The target is a coiled coil domain-containing protein from Nitrospira: MGLKEAYPQKIETQLSVWESTVQEYSIKIKELKVKAEKLEGQAKRECHERVDVLEDKVKGLQTKLESGKHECEKVKAASEEAWEDMKVGTEQAWDNVKSGVEGGWSSLKEAMDKATSKLK

The starting design is a 67-residue minibinder: SRAEELREIREFLFEVIEILREEIERLSEAEEEEPSEERERRRRAAEKLLRKVLRQYAGVVAAEAAQ

In silico complex, binder last:
């Protein structure tokens, strides 16, 4: 096993963990959606607005995760010679993905807390 | 050098091990609060991968020692 193989393994593992967590949130959002359908009037409208915000944040995270997967596939497809030339750029791209995911994650957690504690 | 390359590989594998250990712990804690078949499947998959990566890690450590 070389660096060209070990690096993607690290990235794929992190992405898989993040995907698992995003999927858990997607399920909870669907449950909130079902609860919203049982509400009436303004309460129903407000709950749906909160669900829409959550769905948008999940979609944003999924887009960022796809970007990370794309970078990882580029490394796996590269020759050893190409890897040496792309290494720094790939690490920088991953740092950007990681920063974006961490920021998006914080935003999703905050929105979910608000949605579940302020249904009233 | 080969020694430097093996050290970097070992460090990446160590990070993978730590990522998986933290995820397994998180899933185990969540299962106690709210059981889920999907979460259990994810936990077992993570454990299987962790065992594979631990073998890879041990192999790299042995290769380093041979340097």
């Amino acid at each position: 096993m070389g660096l060209k193989e070990a690096y993607p393994q690290k990235i794929e593992t992190q992405l898989s963990v993040w995907e698992s967590t995003v999927q858990e949130y997607s399920i909870k959002i669907k449950e909130l959606k079902v609860k919203a359908e049982k509400l009436e009037g303004q309460a129903k409208r407000e709950c749906h607005e909160r669900v829409d915000v959550l769905e948008d944040k999940v979609k944003g995270l999924q887009t960022k995760l796809e970007s990370g997967k794309h970078e990882c596939e580029k490394v796996k497809a590269a020759s050893e010679e190409a890897w040496e030339d792309m290494k720094v750029g790939t690490e920088q791209a991953w740092d950007n993905v990681k920063s974006g995911v961490e920021g998006g994650w914080s935003s999703l957690k905050e929105a979910m807390d608000k949605a579940t504690s302020k249904l009233k | 050098s080969r020694a430097e390359e093996l050290r970097e590989i070992r460090e990446f594998l160590f990070e993978v091990i730590e990522i998986l250990r933290e995820e397994i712990e998180r899933l185990s804690e969540a299962e106690e609060e709210e059981p889920s078949e999907e979460r259990e499947r994810r936990r077992r998959a993570a454990e299987k991968l962790l065992r594979k990566v631990l073998r890879q890690y041990a192999g790299v450590v042995a290769a380093e020692a041979a340097q």

The site runs from the target's Met1 and Gly2 along a helical surface from Leu3 to Glu24. The binder's first helix supplies most of the interface, with its second helix alongside. All structures and binding effects described here are computed, not measured. Each variant is built on and compared with the working design, the best so far.

Does L27K favour or disfavour binding to the target? It is predicted to do neither and is not kept. The binder's Leu27, in the first helix, only grazes target Glu24, and lysine finds no lasting partner, so little direct contact is at stake.

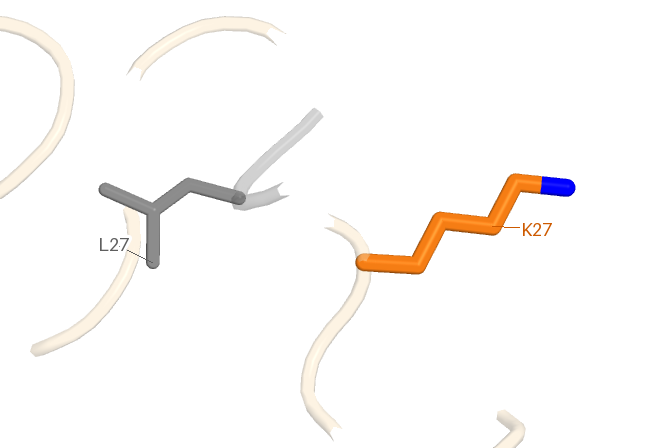
L27K is shown with the old binder laid onto the new pose, the old side chain gray and the new orange; target residues, blue elsewhere, are too distant to draw. Dashes in these pictures mark polar contacts in a single prediction; a bond that most other predictions lack is treated as absent in the text.

Is L49Q a gain or a loss for binding? It is a predicted gain and joins the working design. On the binder's second helix, Leu49 brushes target Thr13, whereas glutamine brushes target Gln9. An amide may suit these polar neighbours better, though such faint contacts leave the cause uncertain.

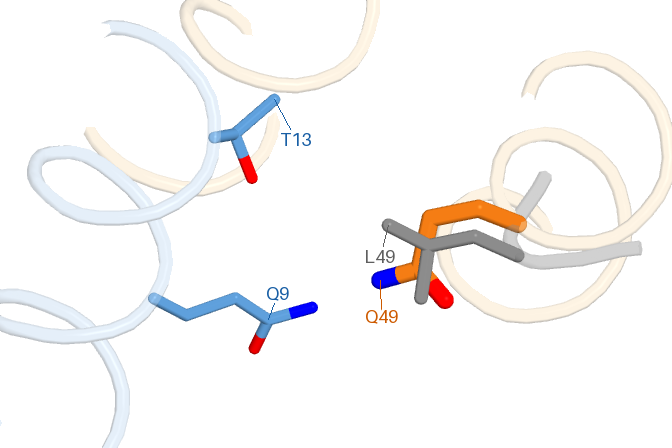
L49Q is shown with target Gln9 and Thr13.

Would the V53I variant bind less well than the working design? Yes, less well by prediction, so valine stays. The binder's Val53, in the second helix, scarcely reaches target Gln9. Isoleucine presses against it, while binder Val16 loses touch with it. Extra hydrocarbon may crowd this polar side chain.

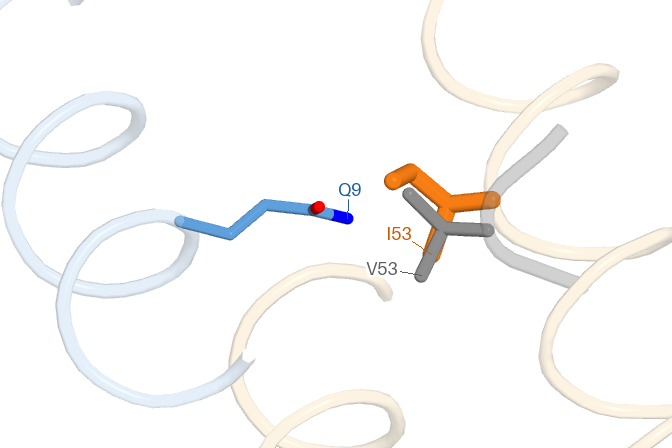
V53I is shown with target Gln9.

Were the binder to carry Q56L, how would it fare? Likely far worse, and the substitution is dropped. The binder's Gln56, in the second helix, rests against target Met1 and hydrogen-bonds to target Gln9. Leucine cannot make that bond, a plausible cause, but the variant cannot be placed reliably enough to read its contacts.

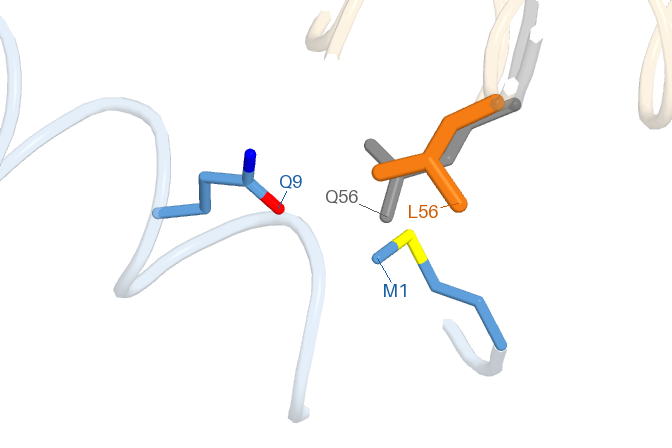
Q56L is shown with target Met1 and Gln9.

Does L20S strengthen or weaken the complex? It weakens the modelled complex, so leucine stays. The binder's Leu20 sits against target Thr13, which the shorter serine hardly reaches, and binder Arg42 loses its hydrogen bond to target Ser20. Nonpolar bulk seems useful here.

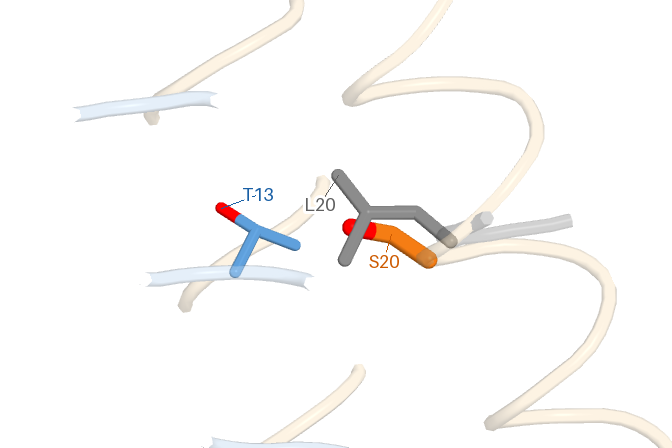
L20S is shown with target Thr13.

Would E5Y make the design bind any differently? No, essentially no difference is predicted, and glutamate stays. The binder's Glu5 lies against target Leu3. Tyrosine keeps that contact, reaches target Gly2 and hydrogen-bonds to the Leu3 backbone, but binder Ile9 parts from target Ala6, perhaps offsetting the additions.

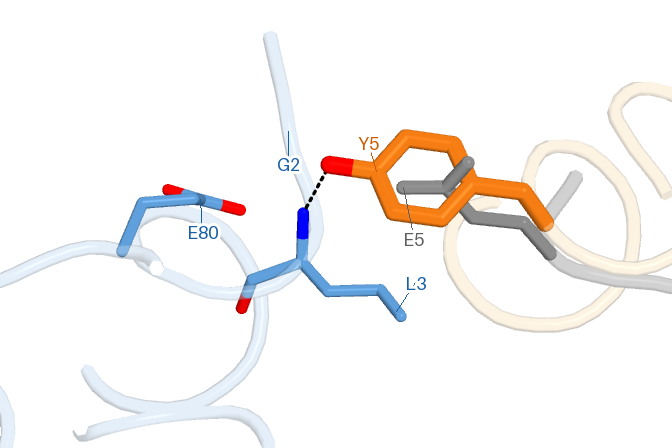
E5Y is shown with target Gly2, Leu3 and Glu80.

Is binding favoured or disfavoured by I19V? Neither, as computed, so isoleucine remains. The binder's Ile19, in the first helix, nestles among target Thr13, Gln14 and Val17. Valine gives up Thr13 but holds the others, which apparently suffices.

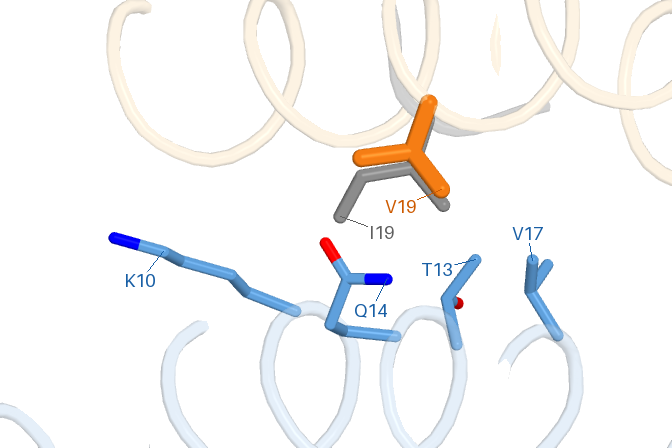
I19V is shown with target Lys10, Thr13, Gln14 and Val17.

Would you call R26L a gain or a loss for binding? It is a predicted loss and is set aside. The binder's Arg26 hydrogen-bonds to target Thr21 and forms a salt bridge with target Glu24. Leucine can do neither and merely skims Thr21, suggesting that this end of the site prefers a long, positive side chain.

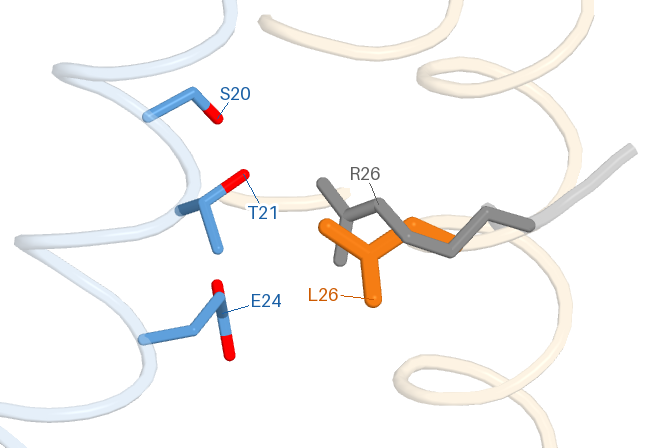
R26L is shown with target Ser20, Thr21 and Glu24.

Would the V16Y variant bind less well than the working design? Yes, it is expected to bind far less well, and valine stays. The binder's Val16 fits against target Gln9, Lys10 and Thr13. Tyrosine loses Thr13 and the binder shifts. Although new contacts form elsewhere, binder Glu8 and Ile9 leave target Leu3. The ring is probably too large for this central position.

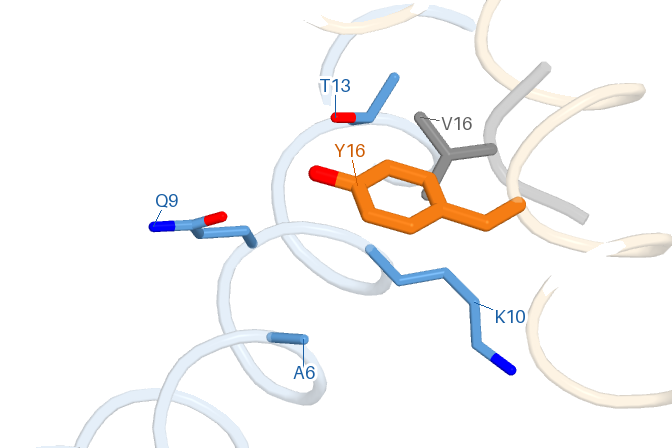
V16Y is shown with target Ala6, Gln9, Lys10 and Thr13.

How would the binder fare with Q56A? Likely far worse, so glutamine remains. Alanine loses the hydrogen bond to target Gln9 and only grazes target Met1, while binder Ile9 separates from target Met1 and Ala6. Taken with Q56L, this suggests that the position needs both reach and a polar tip.

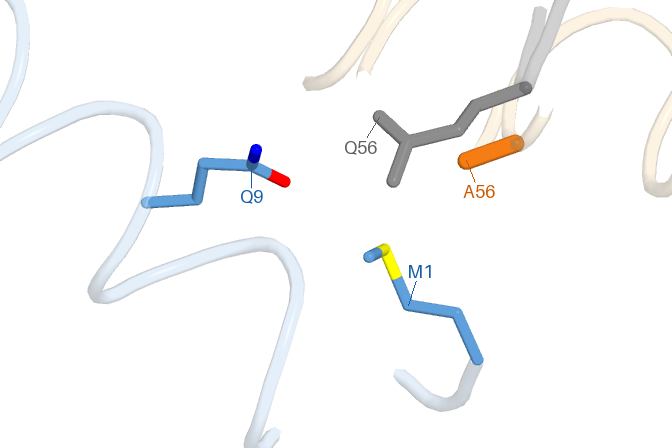
Q56A is shown with target Met1 and Gln9.

Does V53T strengthen or weaken the complex? It is predicted to strengthen it and is carried forward with L49Q. Where the binder's Val53 hardly meets target Gln9, threonine hydrogen-bonds to it. Threonine is about valine's size, so its hydroxyl probably supplies what isoleucine's added bulk cannot.

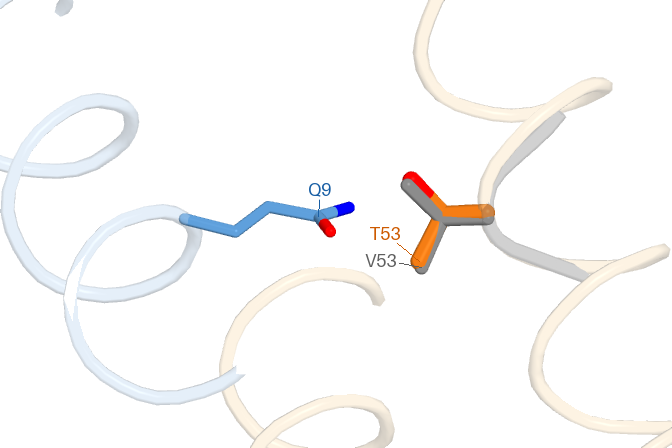
V53T is shown with target Gln9.

Would I19S change how well the design binds? Yes, computed binding is far weaker, and isoleucine stays. Serine retains only glancing contact with target Thr13, Gln14 and Val17, the binder shifts, and its Arg26 loses the hydrogen bond to target Thr21. Since valine is tolerated, nonpolar packing here appears to hold the helix in place.

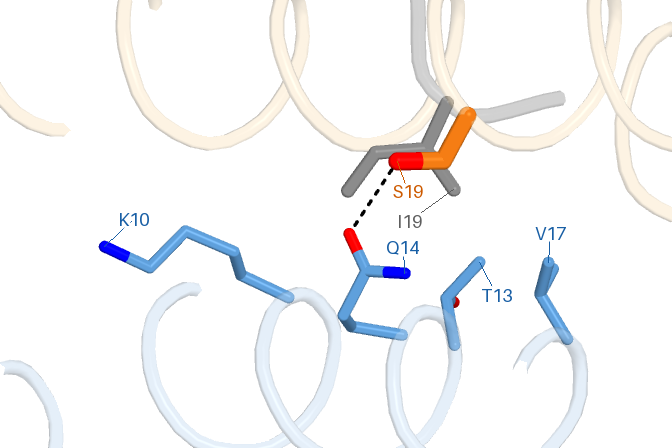
I19S is shown with target Lys10, Thr13, Gln14 and Val17.

Does F12I favour or disfavour binding? It favours binding in the prediction and enters the working design. The binder's Phe12, in the first helix, spreads over target Leu3, Ala6, Tyr7 and Lys10, whereas isoleucine meets only Ala6 and Lys10. A smaller side chain may seat more easily, but the contacts alone do not explain the gain.

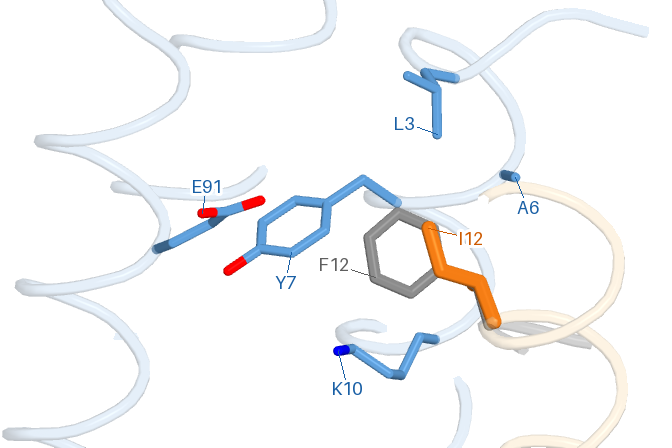
F12I is shown with target Leu3, Ala6, Tyr7, Lys10 and Glu91.

Is the L13F variant a gain or a loss for binding? The prediction is a wash, so leucine remains. The binder's Leu13 leans on target Met1. Phenylalanine does too and also reaches target Ala6, but binder Ile9 loses Met1, so one nonpolar contact may simply replace another.

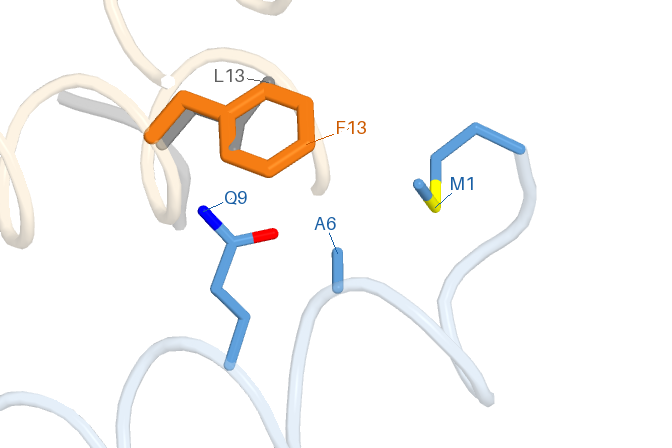
L13F is shown with target Met1, Ala6 and Gln9.

Would the I9M variant bind less well than the working design? No, it is expected to bind about as well, and isoleucine is retained. Both side chains cover target Met1, Gly2 and Leu3, consistent with one medium-sized nonpolar residue standing in for another.

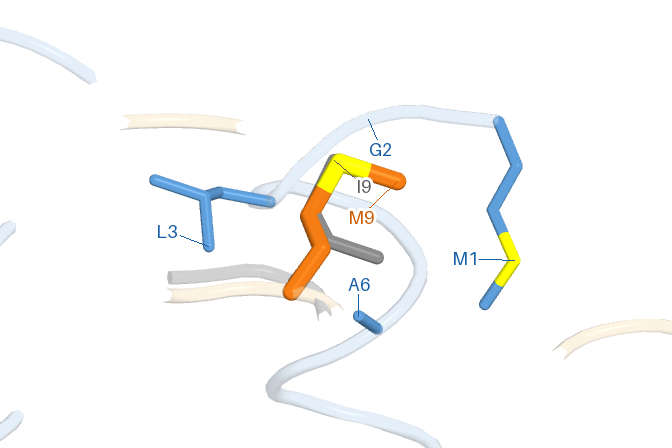
I9M is shown with target Met1, Gly2, Leu3 and Ala6.

Were the binder to carry I9R, how would it fare? Likely worse, and the substitution is not adopted. Arginine keeps isoleucine's contacts with target Met1, Gly2 and Leu3 and adds a hydrogen bond to the Met1 backbone. Placing a charge on this largely nonpolar patch may cost more than the bond returns.

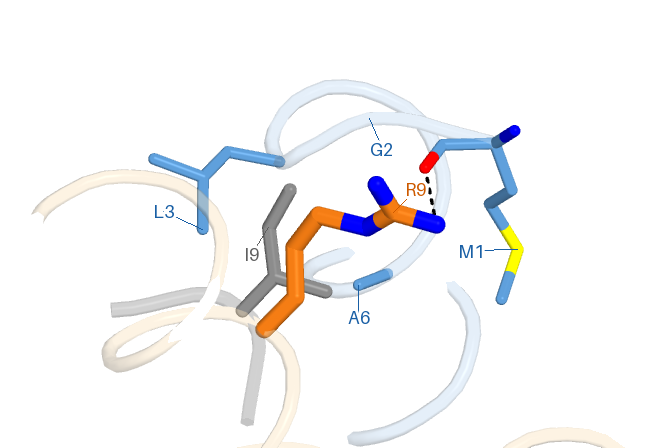
I9R is shown with target Met1, Gly2, Leu3 and Ala6.

Does L27S strengthen or weaken the complex? It greatly weakens the modelled complex, so leucine stays. The binder's Leu27 only brushes target Glu24, and the serine variant has no dependable placement, so contacts offer no explanation. Because lysine is tolerated, a longer, helix-friendly side chain may support the binder's own fold.

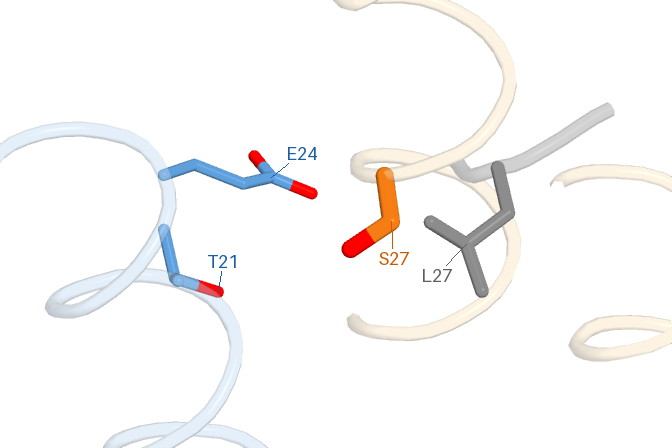
L27S is shown laid onto the earlier design's pose, with target Thr21 and Glu24.

The best design overall, predicted to bind far better than the start, carries F12I+L49Q+V53T: SRAEELREIREILFEVIEILREEIERLSEAEEEEPSEERERRRRAAEKQLRKTLRQYAGVVAAEAAQ

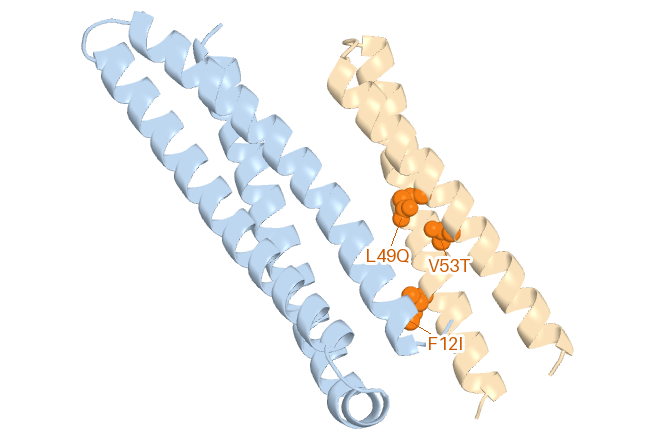
The whole final complex is shown with the target pale blue, the binder pale orange and the side chains of F12I+L49Q+V53T as orange spheres.

The predictions favour a nonpolar stripe along the binder's first helix, with polar partners beside it. In the confidently modelled final interface, binder Ile9, Ile12 and Leu13 cover the target from Met1 to Lys10, and binder Val16, Ile19 and Leu20 surround target Thr13. Binder position 9 suits isoleucine or methionine, 12 prefers isoleucine to phenylalanine, 13 accepts leucine or phenylalanine, 16 appears to need a compact residue, and 19 takes isoleucine or valine.

Around target Gln9, the predictions favour polar residues on the binder's second helix: Thr53 and Gln56 as hydrogen-bond partners, with Gln49 nearby. At the other end, they favour binder Arg26 facing target Thr21 and Glu24. The binder choices they disfavour are arginine at 9, tyrosine at 16, serine at 19, 20 or 27, and nonpolar side chains at 26, 53 or 56.